# Design review: a minibinder for a Sporolactobacillaceae anti-sigma factor antagonist

The target is an anti-sigma factor antagonist from Sporolactobacillaceae, or possibly one domain of it.

Target sequence: MNLSIERENQRINTNRVVVSGEIDVFTAPEFKKNLLPLTELNGGALILDLNKTNYMDSTAIGVIVAALKSSVKHHCKFSVVGLTPRIERLFEITGLTELIARTQVGGGDTNE

The site is mostly helical. Target residues Ile61, Val65, Leu68, Leu90, Ile93 and Leu99 provide a hydrophobic surface, with backbone available for hydrogen bonding at Ile93 and Thr94. Its polar side chains include Tyr55, Asp57, Lys69, Arg86, Arg89, Glu98 and Arg102.

The binder has 78 residues and meets the site through helices 1 and 3.

Starting sequence: QSPLEELQEIFRNIIAALKGYLEELPGDEDLHRRYRAVAALYEEAVKEGDAEKERQLGIVERQLKRANREALRKILAQ

Folding the sequences together gives this model.
């Protein structure tokens, strides 16, 4: 397993989580354990920084969907930064890019 | 690893993600049928030579993106 997670408390109720390495079936439970509780901070903000993440699979996508659902429920702003081109395409085609954008600014997407 | 092989790996993960989304939508028979159709298209596309494979994967990509967007919207609305 090749995963490292750094948490930075940047401001009151604002956290940045930096993930290094690979998020897959073997590391997703640790990823989820560290990410999900931070989405439950009502009125807070969570920034997931994937700049040092070099691999993700469908289990990682599932964790991010769970985090997004939790963030909406708890009124926590959730954003993702630092996507490599490969992971960015994964986010686009799995629908996460559009969905995350919609939860930040409301429903601006009128096509598809 | 070639650019096309990288793309195929990404597509396998995207199809697996859609399968996971559908587990949260067990009663949506239309979306489940679309998943099976797109998965079948992918399996045929990966058998082709590079030029035709790239073309067919473009079709798969568009259909996956549509299905994934619909699935996630329904999941979040629950």
């Amino acid at each position: 397993m090749n995963l490292s997670i750094e948490r930075e408390n940047q401001r009151i109720n604002t956290n940045r989580v930096v993930v290094s390495g690979e998020i897959d079936v073997f590391t997703a439970p640790e990823f989820k354990k560290n990410l999900l509780p931070l989405t439950e901070l009502n009125g807070g903000a969570l920034i997931l920084d994937l700049n040092k993440t070099n691999y993700m699979d469908s289990t990682a996508i599932g964790v991010i969907v769970a985090a997004l659902k939790s963030s909406v429920k708890h009124h926590c702003k959730f954003s993702v930064v630092g996507l490599t081109p490969r992971i960015e395409r994964l986010f686009e085609i799995t629908g996460l890019t559009e969905l995350i954008a919609r939860t930040q600014v409301g429903g601006g997407d009128t096509n598809e | 690893q070639s650019p096309l092989e990288e793309l195929q790996e990404i597509f396998r993960n995207i199809i697996a993600a859609l399968k996971g989304y559908l587990e949260e939508l067990p009663g949506d028979e239309d979306l489940h049928r679309r998943y099976r159709a797109v998965a079948a298209l992918y399996e045929e596309a990966v058998k082709e030579g590079d030029a035709e494979k790239e073309r067919q994967l473009g079709i798969v990509e568009r259909q996956l993106k549509r299905a994934n967007r619909e699935a996630l919207r329904k999941i979040l609305a629950q």

All structures and outcomes here are computed predictions, not measurements. Each mutant is made from the best design so far, the incumbent, and compared with it. Mutations are always in the binder.

## Ile75 to Gln

Ile75, late in helix 3, rests against target Lys69. The predicted result for Gln is a large setback.

No reliable binding arrangement emerges, so there are no new contacts to inspect. A polar amide may be a poor substitute for a branched hydrocarbon against the aliphatic stem of lysine.

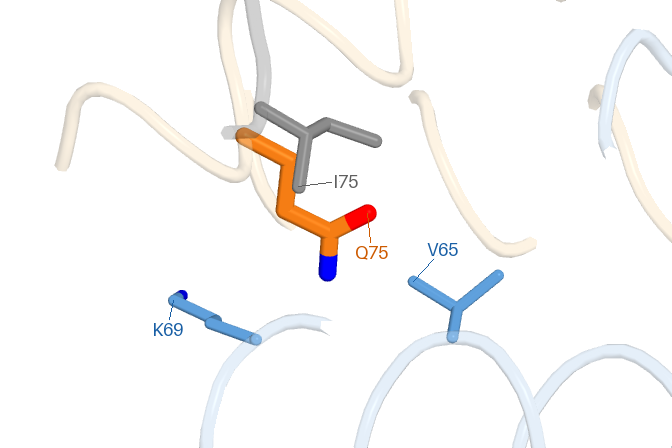
Ile75 to Gln near target Val65 and Lys69, with the old side chain gray, the new one orange and target residues blue. The close-ups each come from a single predicted structure, whose polar contacts are dashed; the text counts only contacts that most of the models share.

## Ile14 to Trp, Tyr21 to Phe and Lys65 to Gln

In helix 1, Ile14 touches target Leu90, Ile93 and Thr94, while binder Tyr21 covers target Ile61 and Val65 and hydrogen-bonds to the Thr94 backbone. Lys65, in helix 3, meets target Ile93. If the binder takes on all three mutations, its engagement is expected to be severely impaired.

The complex cannot be modelled with confidence. Tryptophan may be too bulky, and phenylalanine lacks the hydrogen-bonding hydroxyl, but neither effect is isolated.

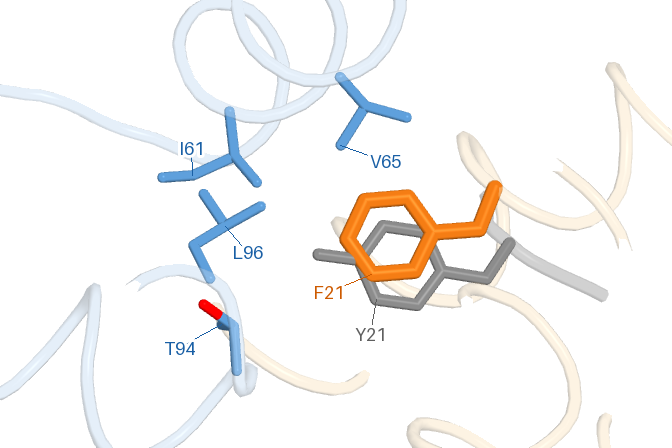
Tyr21 to Phe with target Ile61, Val65, Thr94 and Leu96.

## Asn13 to Gln

Asn13, in helix 1, lies against target loop residue Asp57. In prediction, the Gln variant looks like a better binder than the incumbent, and it takes over.

Gln13 keeps that contact and adds a hydrogen bond to the backbone of target Ser58, although binder Glu9 loses its salt bridge to target Arg86. In this background, the longer amide may reach the loop more easily.

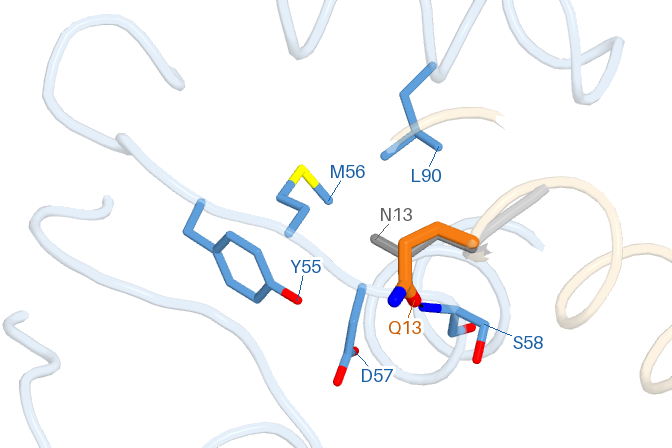
Asn13 to Gln beside target Tyr55, Asp57 and Ser58.

## Leu72 to Tyr

Leu72, in helix 3, sits among target Val65, Gly95, Leu96 and Leu99. Tyr appears to impair predicted binding, so leucine stays.

The ring loses target Leu96 but hydrogen-bonds to the Thr94 backbone. Binder Gln13 trades its contacts with target Asp57 and Ser58 for Tyr55. Accommodating the larger residue may shift the whole binder, costing more than the new bonds return.

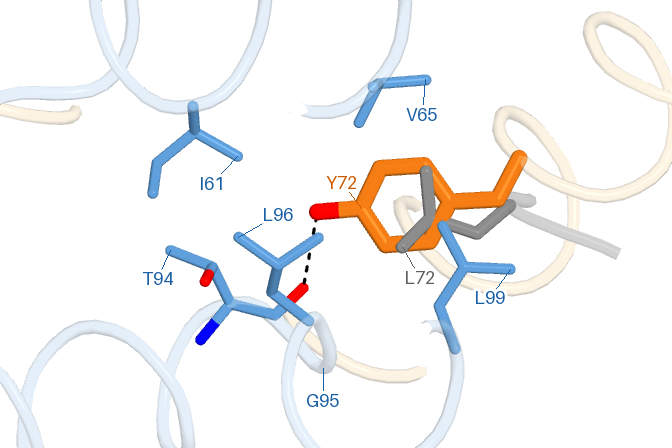
Leu72 to Tyr among target Val65, Thr94, Gly95, Leu96 and Leu99.

## Gln13 to Arg, Glu24 to Asp and Leu72 to Pro

Gln13 contacts target Asp57 and Ser58, Glu24 in helix 1 forms a salt bridge with target Lys69, and binder Leu72 fills the patch around target Gly95. The computed effect of these mutations on binding, judged against the incumbent, is a large reduction.

No dependable complex results. Proline is a natural suspect because it disrupts helical hydrogen bonding, though the other two mutations may contribute.

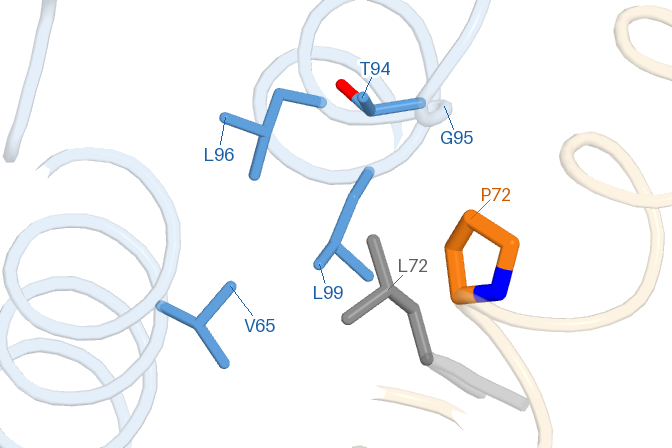
Leu72 to Pro facing target Val65, Gly95, Leu96 and Leu99.

## Ala17 to Ser, Arg69 to Lys and Leu72 to Ala

Ala17, in helix 1, touches target Ile61. In helix 3, Arg69 pairs with target Glu98, and binder Leu72 occupies its hydrophobic patch. What this mutant does to predicted binding is reduce it sharply.

The binder's placement becomes uncertain. Shortening leucine while putting a hydroxyl beside target Ile61 plausibly erodes nonpolar packing on both helices, but the mutations cannot be judged separately.

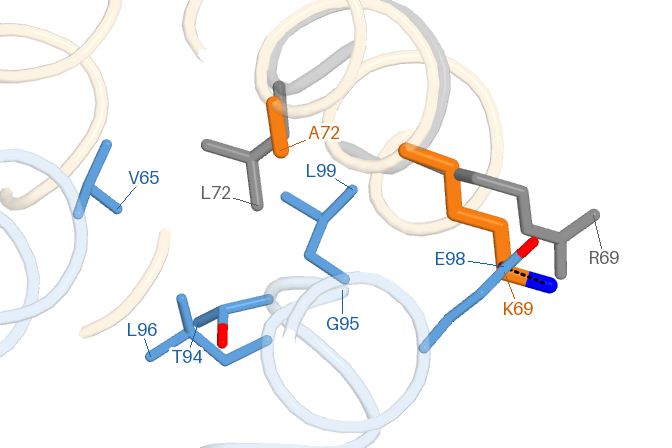
Leu72 to Ala and Arg69 to Lys near target Val65, Gly95, Glu98 and Leu99.

## Phe11 to Leu, Gln56 to Glu and Asn68 to Ala

Phe11, in helix 1, grazes target Ile93. In helix 3, Gln56 has no lasting target contact, while Asn68 hydrogen-bonds to the backbone of target Ile93 and touches Thr94. In summary, the three together are a predicted setback.

Binder Ala68 still touches target Thr94 but cannot make the side-chain hydrogen bond. Neither of the other new residues holds a target contact. The missing bond is the likeliest cause, although effects within the binder remain possible.

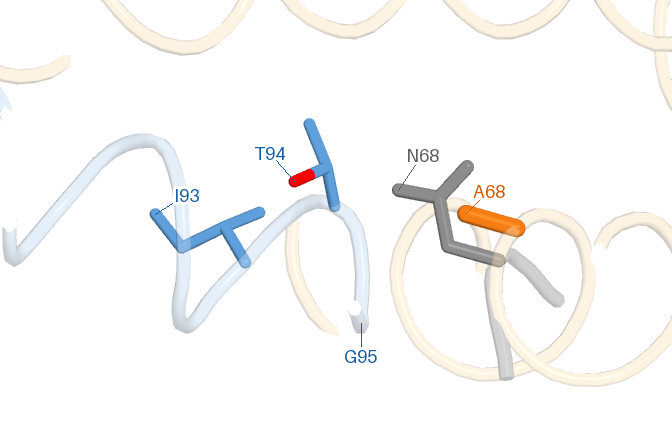
Asn68 to Ala beside target Ile93, Thr94 and Gly95.

## Glu9 to Asp, Gln13 to Asn and Leu76 to Phe

Glu9, in helix 1, only brushes target Tyr55 and Arg86, and binder Gln13 meets target Asp57 and Ser58. Leu76, late in helix 3, touches target Lys69 and Leu99. With these mutations, engagement is expected to be enhanced, and all three carry forward.

Binder Asp9 hydrogen-bonds to target Tyr55 and forms a salt bridge with Arg86, which also pairs with binder Glu6. The restored Asn13 keeps both loop contacts and adds a hydrogen bond to target Tyr55. Binder Phe76 extends the packing to target Leu68 and Thr103. The gain could come from the richer polar network, the broader aromatic surface or both.

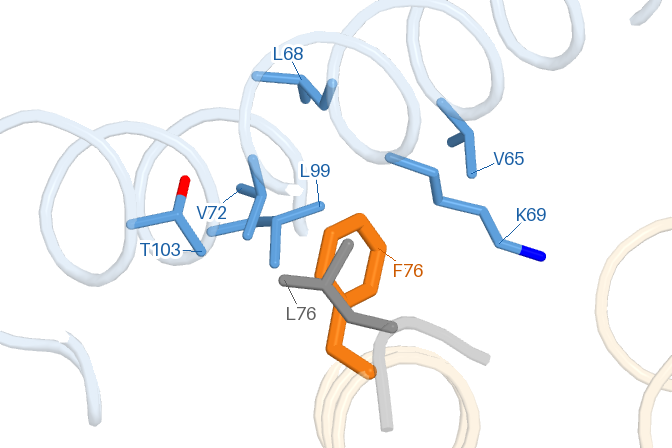
Leu76 to Phe among target Leu68, Lys69, Leu99 and Thr103.

## Glu24 to Leu, Arg73 to Asp and Phe76 to Lys

Glu24 pairs with target Lys69. Arg73, in helix 3, pairs with target Glu98 while lying near the like-charged Arg102, and binder Phe76 covers the patch around target Leu68. As modelled, this variant looks like a far worse binder than the incumbent.

It finds no convincing position on the target. The mutations remove the complementary charges of two salt bridges and put a charge on a largely nonpolar patch. Any of these could be responsible.

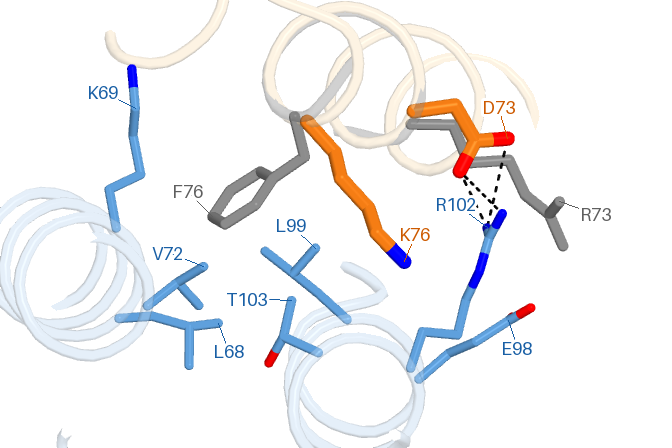
Phe76 to Lys and Arg73 to Asp near target Leu68, Lys69, Glu98 and Arg102.

## Leu72 to His

In the incumbent, Leu72 contacts target Val65, Gly95 and Leu99. His appears to impair computed binding greatly.

Histidine loses target Val65, and binder Tyr21 loses both its contact with target Ile61 and its hydrogen bond to Thr94. Together with the tyrosine result, this suggests that the patch suits an aliphatic side chain better than a ring bearing polar atoms.

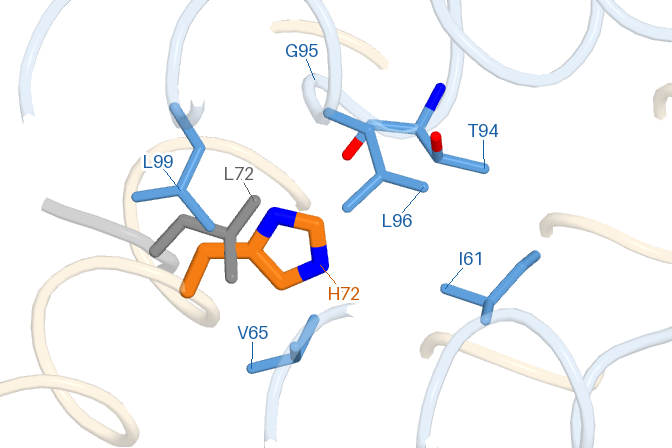
Leu72 to His with target Ile61, Val65, Thr94, Gly95 and Leu99.

## Ile14 to Gly, Ala17 to Leu and Leu64 to Ile

Ile14 lies against target Leu90, Ile93 and Thr94, and binder Ala17 against target Ile61. Leu64, in helix 3, skims target Ile93. The predicted effect of the three mutations on binding is neutral, and the incumbent stays.

Binder Gly14 scarcely reaches the target, but Leu17 touches target Ile61 and Thr94, and binder Ile64 settles against target Ile93. Added bulk at position 17 may offset the volume removed one helical turn away.

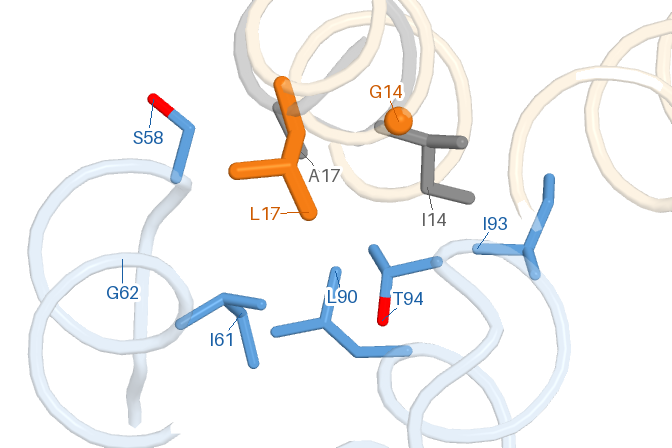
Ala17 to Leu and Ile14 to Gly facing target Ile61, Leu90, Ile93 and Thr94.

## Tyr21 to Trp

Tyr21 spans target Ile61 and Val65 and hydrogen-bonds to the Thr94 backbone. What the Trp variant does to modelled binding, relative to the incumbent, is reduce it substantially.

Tryptophan retains only target Ile61. The binder also loses the Asn68 hydrogen bond and the salt bridges from Glu6 and Glu24. The larger indole probably cannot match tyrosine's combination of fit and bonding geometry, and so unsettles the wider interface.

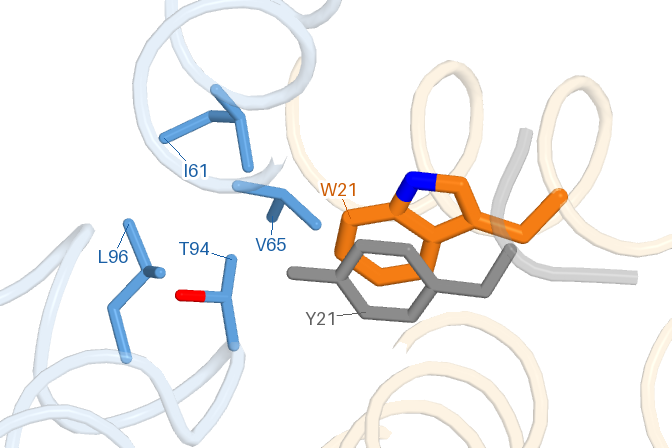
Tyr21 to Trp beside target Ile61, Val65, Thr94 and Leu96.

## Glu61 to Phe

Binder Glu61, in helix 3, forms a salt bridge with target Arg89 and touches Ile93. The prediction for Phe amounts to a major setback.

There is no trustworthy complex, so contacts cannot explain the result. The salt bridge is necessarily gone, but the trouble may instead be a bulky, wholly nonpolar ring beside the charged target Arg89.

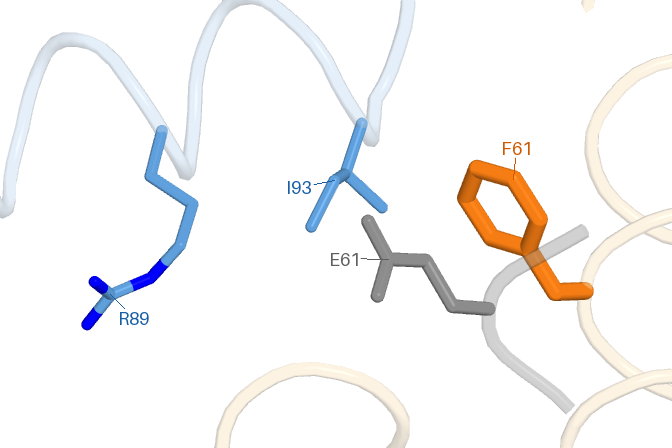
Glu61 to Phe near target Arg89 and Ile93.

## Asp9 to Asn

Asp9 hydrogen-bonds to target Tyr55 and pairs with Arg86. If the binder takes on Asn here, its engagement is predicted to be strongly impaired.

Asn9 holds neither partner steadily. Since the two side chains are almost the same size, the negative charge probably secures this position against target Arg86 and helps align the hydrogen bond.

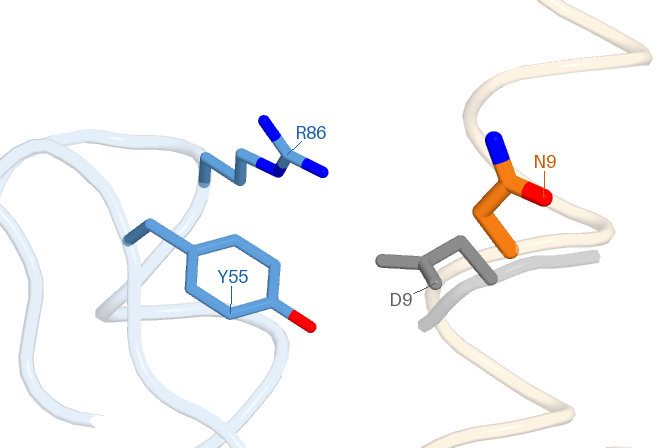
Asp9 to Asn with target Tyr55 and Arg86.

## Ala17 to Gln

Ala17 presents its methyl group to target Ile61. The Gln variant looks, computationally, like a much worse binder than the incumbent.

Glutamine touches target Ser58 as well as Ile61, but binder Tyr21 comes away from target Ile61 and Val65, and binder Asn13 loses its bond to target Tyr55. Leucine is tolerated here in the mutant carrying Gly14, so the problem may be polarity, or bulk without room made nearby.

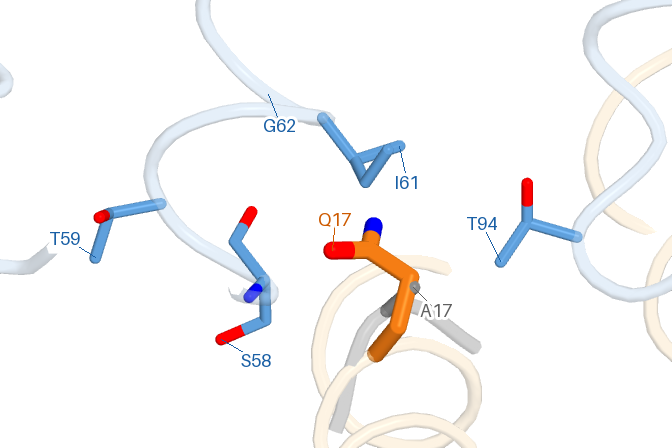
Ala17 to Gln near target Ser58, Ile61 and Thr94.

## Ile14 to Ala

Ile14 contacts target Leu90, Ile93 and Thr94. Ala appears to improve predicted binding, and this mutant becomes the incumbent.

Alanine touches only target Ile93, but its neighbors do more: binder Ile10 reaches target Leu90, and binder Phe11 meets target Ile93. Binder Gln1 gains a hydrogen bond to target Arg86, while binder Lys65 loses its packing and Arg69 its salt bridge. A smaller side chain may let helix 1 seat more comfortably.

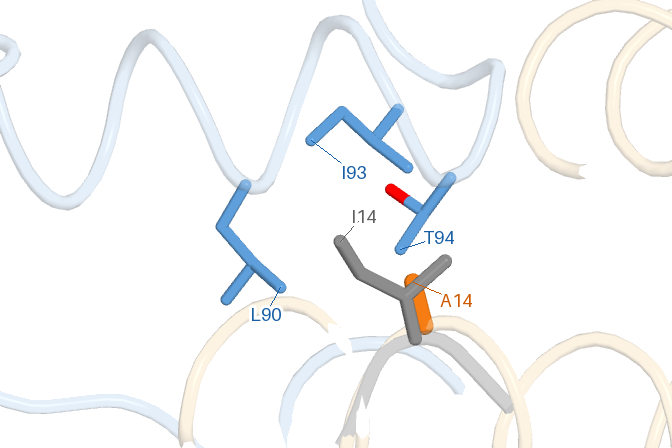
Ile14 to Ala facing target Leu90, Ile93 and Thr94.

## Glu61 to His

Binder Glu61 still pairs with target Arg89 and rests on Ile93. The expected effect of His on binding, judged against the incumbent, is neutral, so glutamate stays.

Histidine keeps the packing without the salt bridge. Binder Lys65 and Arg69 gain bridges to target Glu92 and Glu98, respectively, which may compensate. The original bridge thus seems dispensable, and histidine may fare better than phenylalanine because it is smaller and polar, although the backgrounds differ.

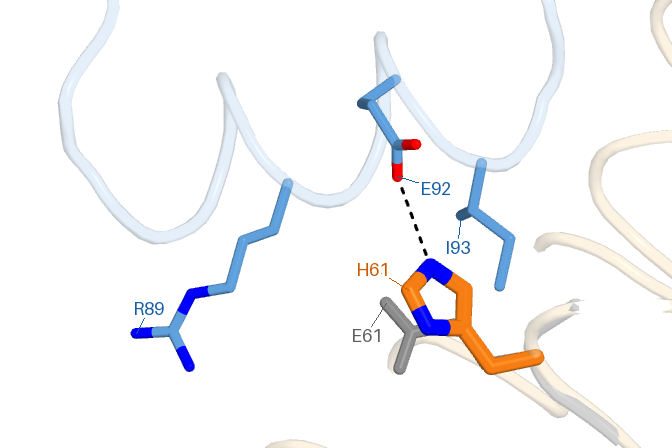
Glu61 to His with target Arg89, Glu92 and Ile93.

## Leu7 to Val, Ile10 to Arg and Arg73 to Lys

In helix 1, Leu7 grazes target Arg89, and binder Ile10 touches target Arg86 and Leu90. Binder Arg73 pairs with target Glu98 beside Arg102. What this mutant does to predicted binding is essentially nothing, and it is not kept.

Binder Val7 makes no steady contact, while Arg10 lies along target Arg89, Leu90 and Ile93 despite the like charge. Binder Lys73 stays near target Arg102 but has no salt bridge, and binder Glu61 loses its own. New bridges from binder Glu6 and Arg69 to target Arg89 and Glu98, respectively, may balance these losses.

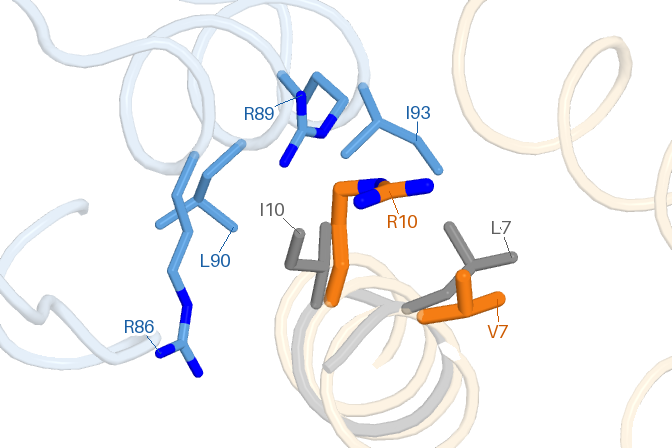
Ile10 to Arg and Leu7 to Val near target Arg86, Arg89, Leu90 and Ile93.

## Final design and what the target wants

The best design is the Ile14 to Ala mutant, which also carries Glu9 to Asp and Leu76 to Phe, with position 13 back at Asn. It is predicted to bind far better than the start, and its interface is modelled with confidence.

Final sequence: QSPLEELQDIFRNAIAALKGYLEELPGDEDLHRRYRAVAALYEEAVKEGDAEKERQLGIVERQLKRANREALRKIFAQ

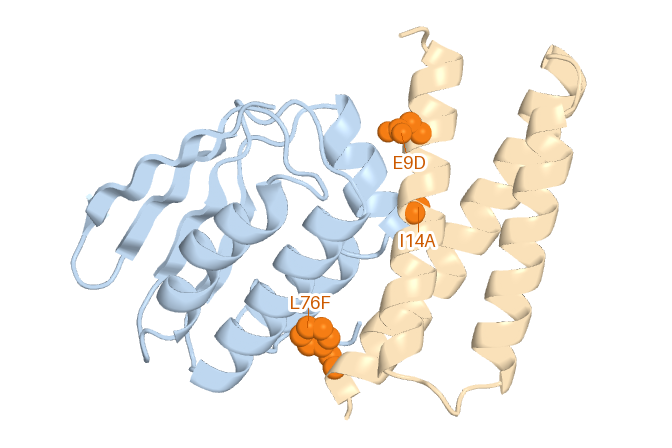
The final complex, with the target pale blue, the binder pale orange and side chains that differ from the start as orange spheres.

The predictions favor a closely fitted hydrophobic center, with binder Tyr21 over target Ile61 and Val65, and binder Leu72 against target Val65, Gly95 and Leu99. They also appear to favor hydrogen bonds from binder Tyr21 and Asn68 to the target backbone at Thr94 and Ile93. Alanine suits binder positions 14 and 17, and position 75 does better with isoleucine than with glutamine.

Toward the edges, they favor a negative charge at binder position 9, facing target Tyr55 and Arg86, along with an amide at binder position 13 and a broad hydrophobe at 76. Support for binder Phe76 and Asn68 comes only from combined mutations. The salt bridges from binder Glu61 and Arg73 look replaceable when others form, while that from Glu24 is never tested alone.

In the binder, the predictions argue against Tyr or His at 72, Trp at 21, Gln at 17 or 75, Phe at 61 and neutral Asn at 9. An added contact is unlikely to help if it dislodges the central packing.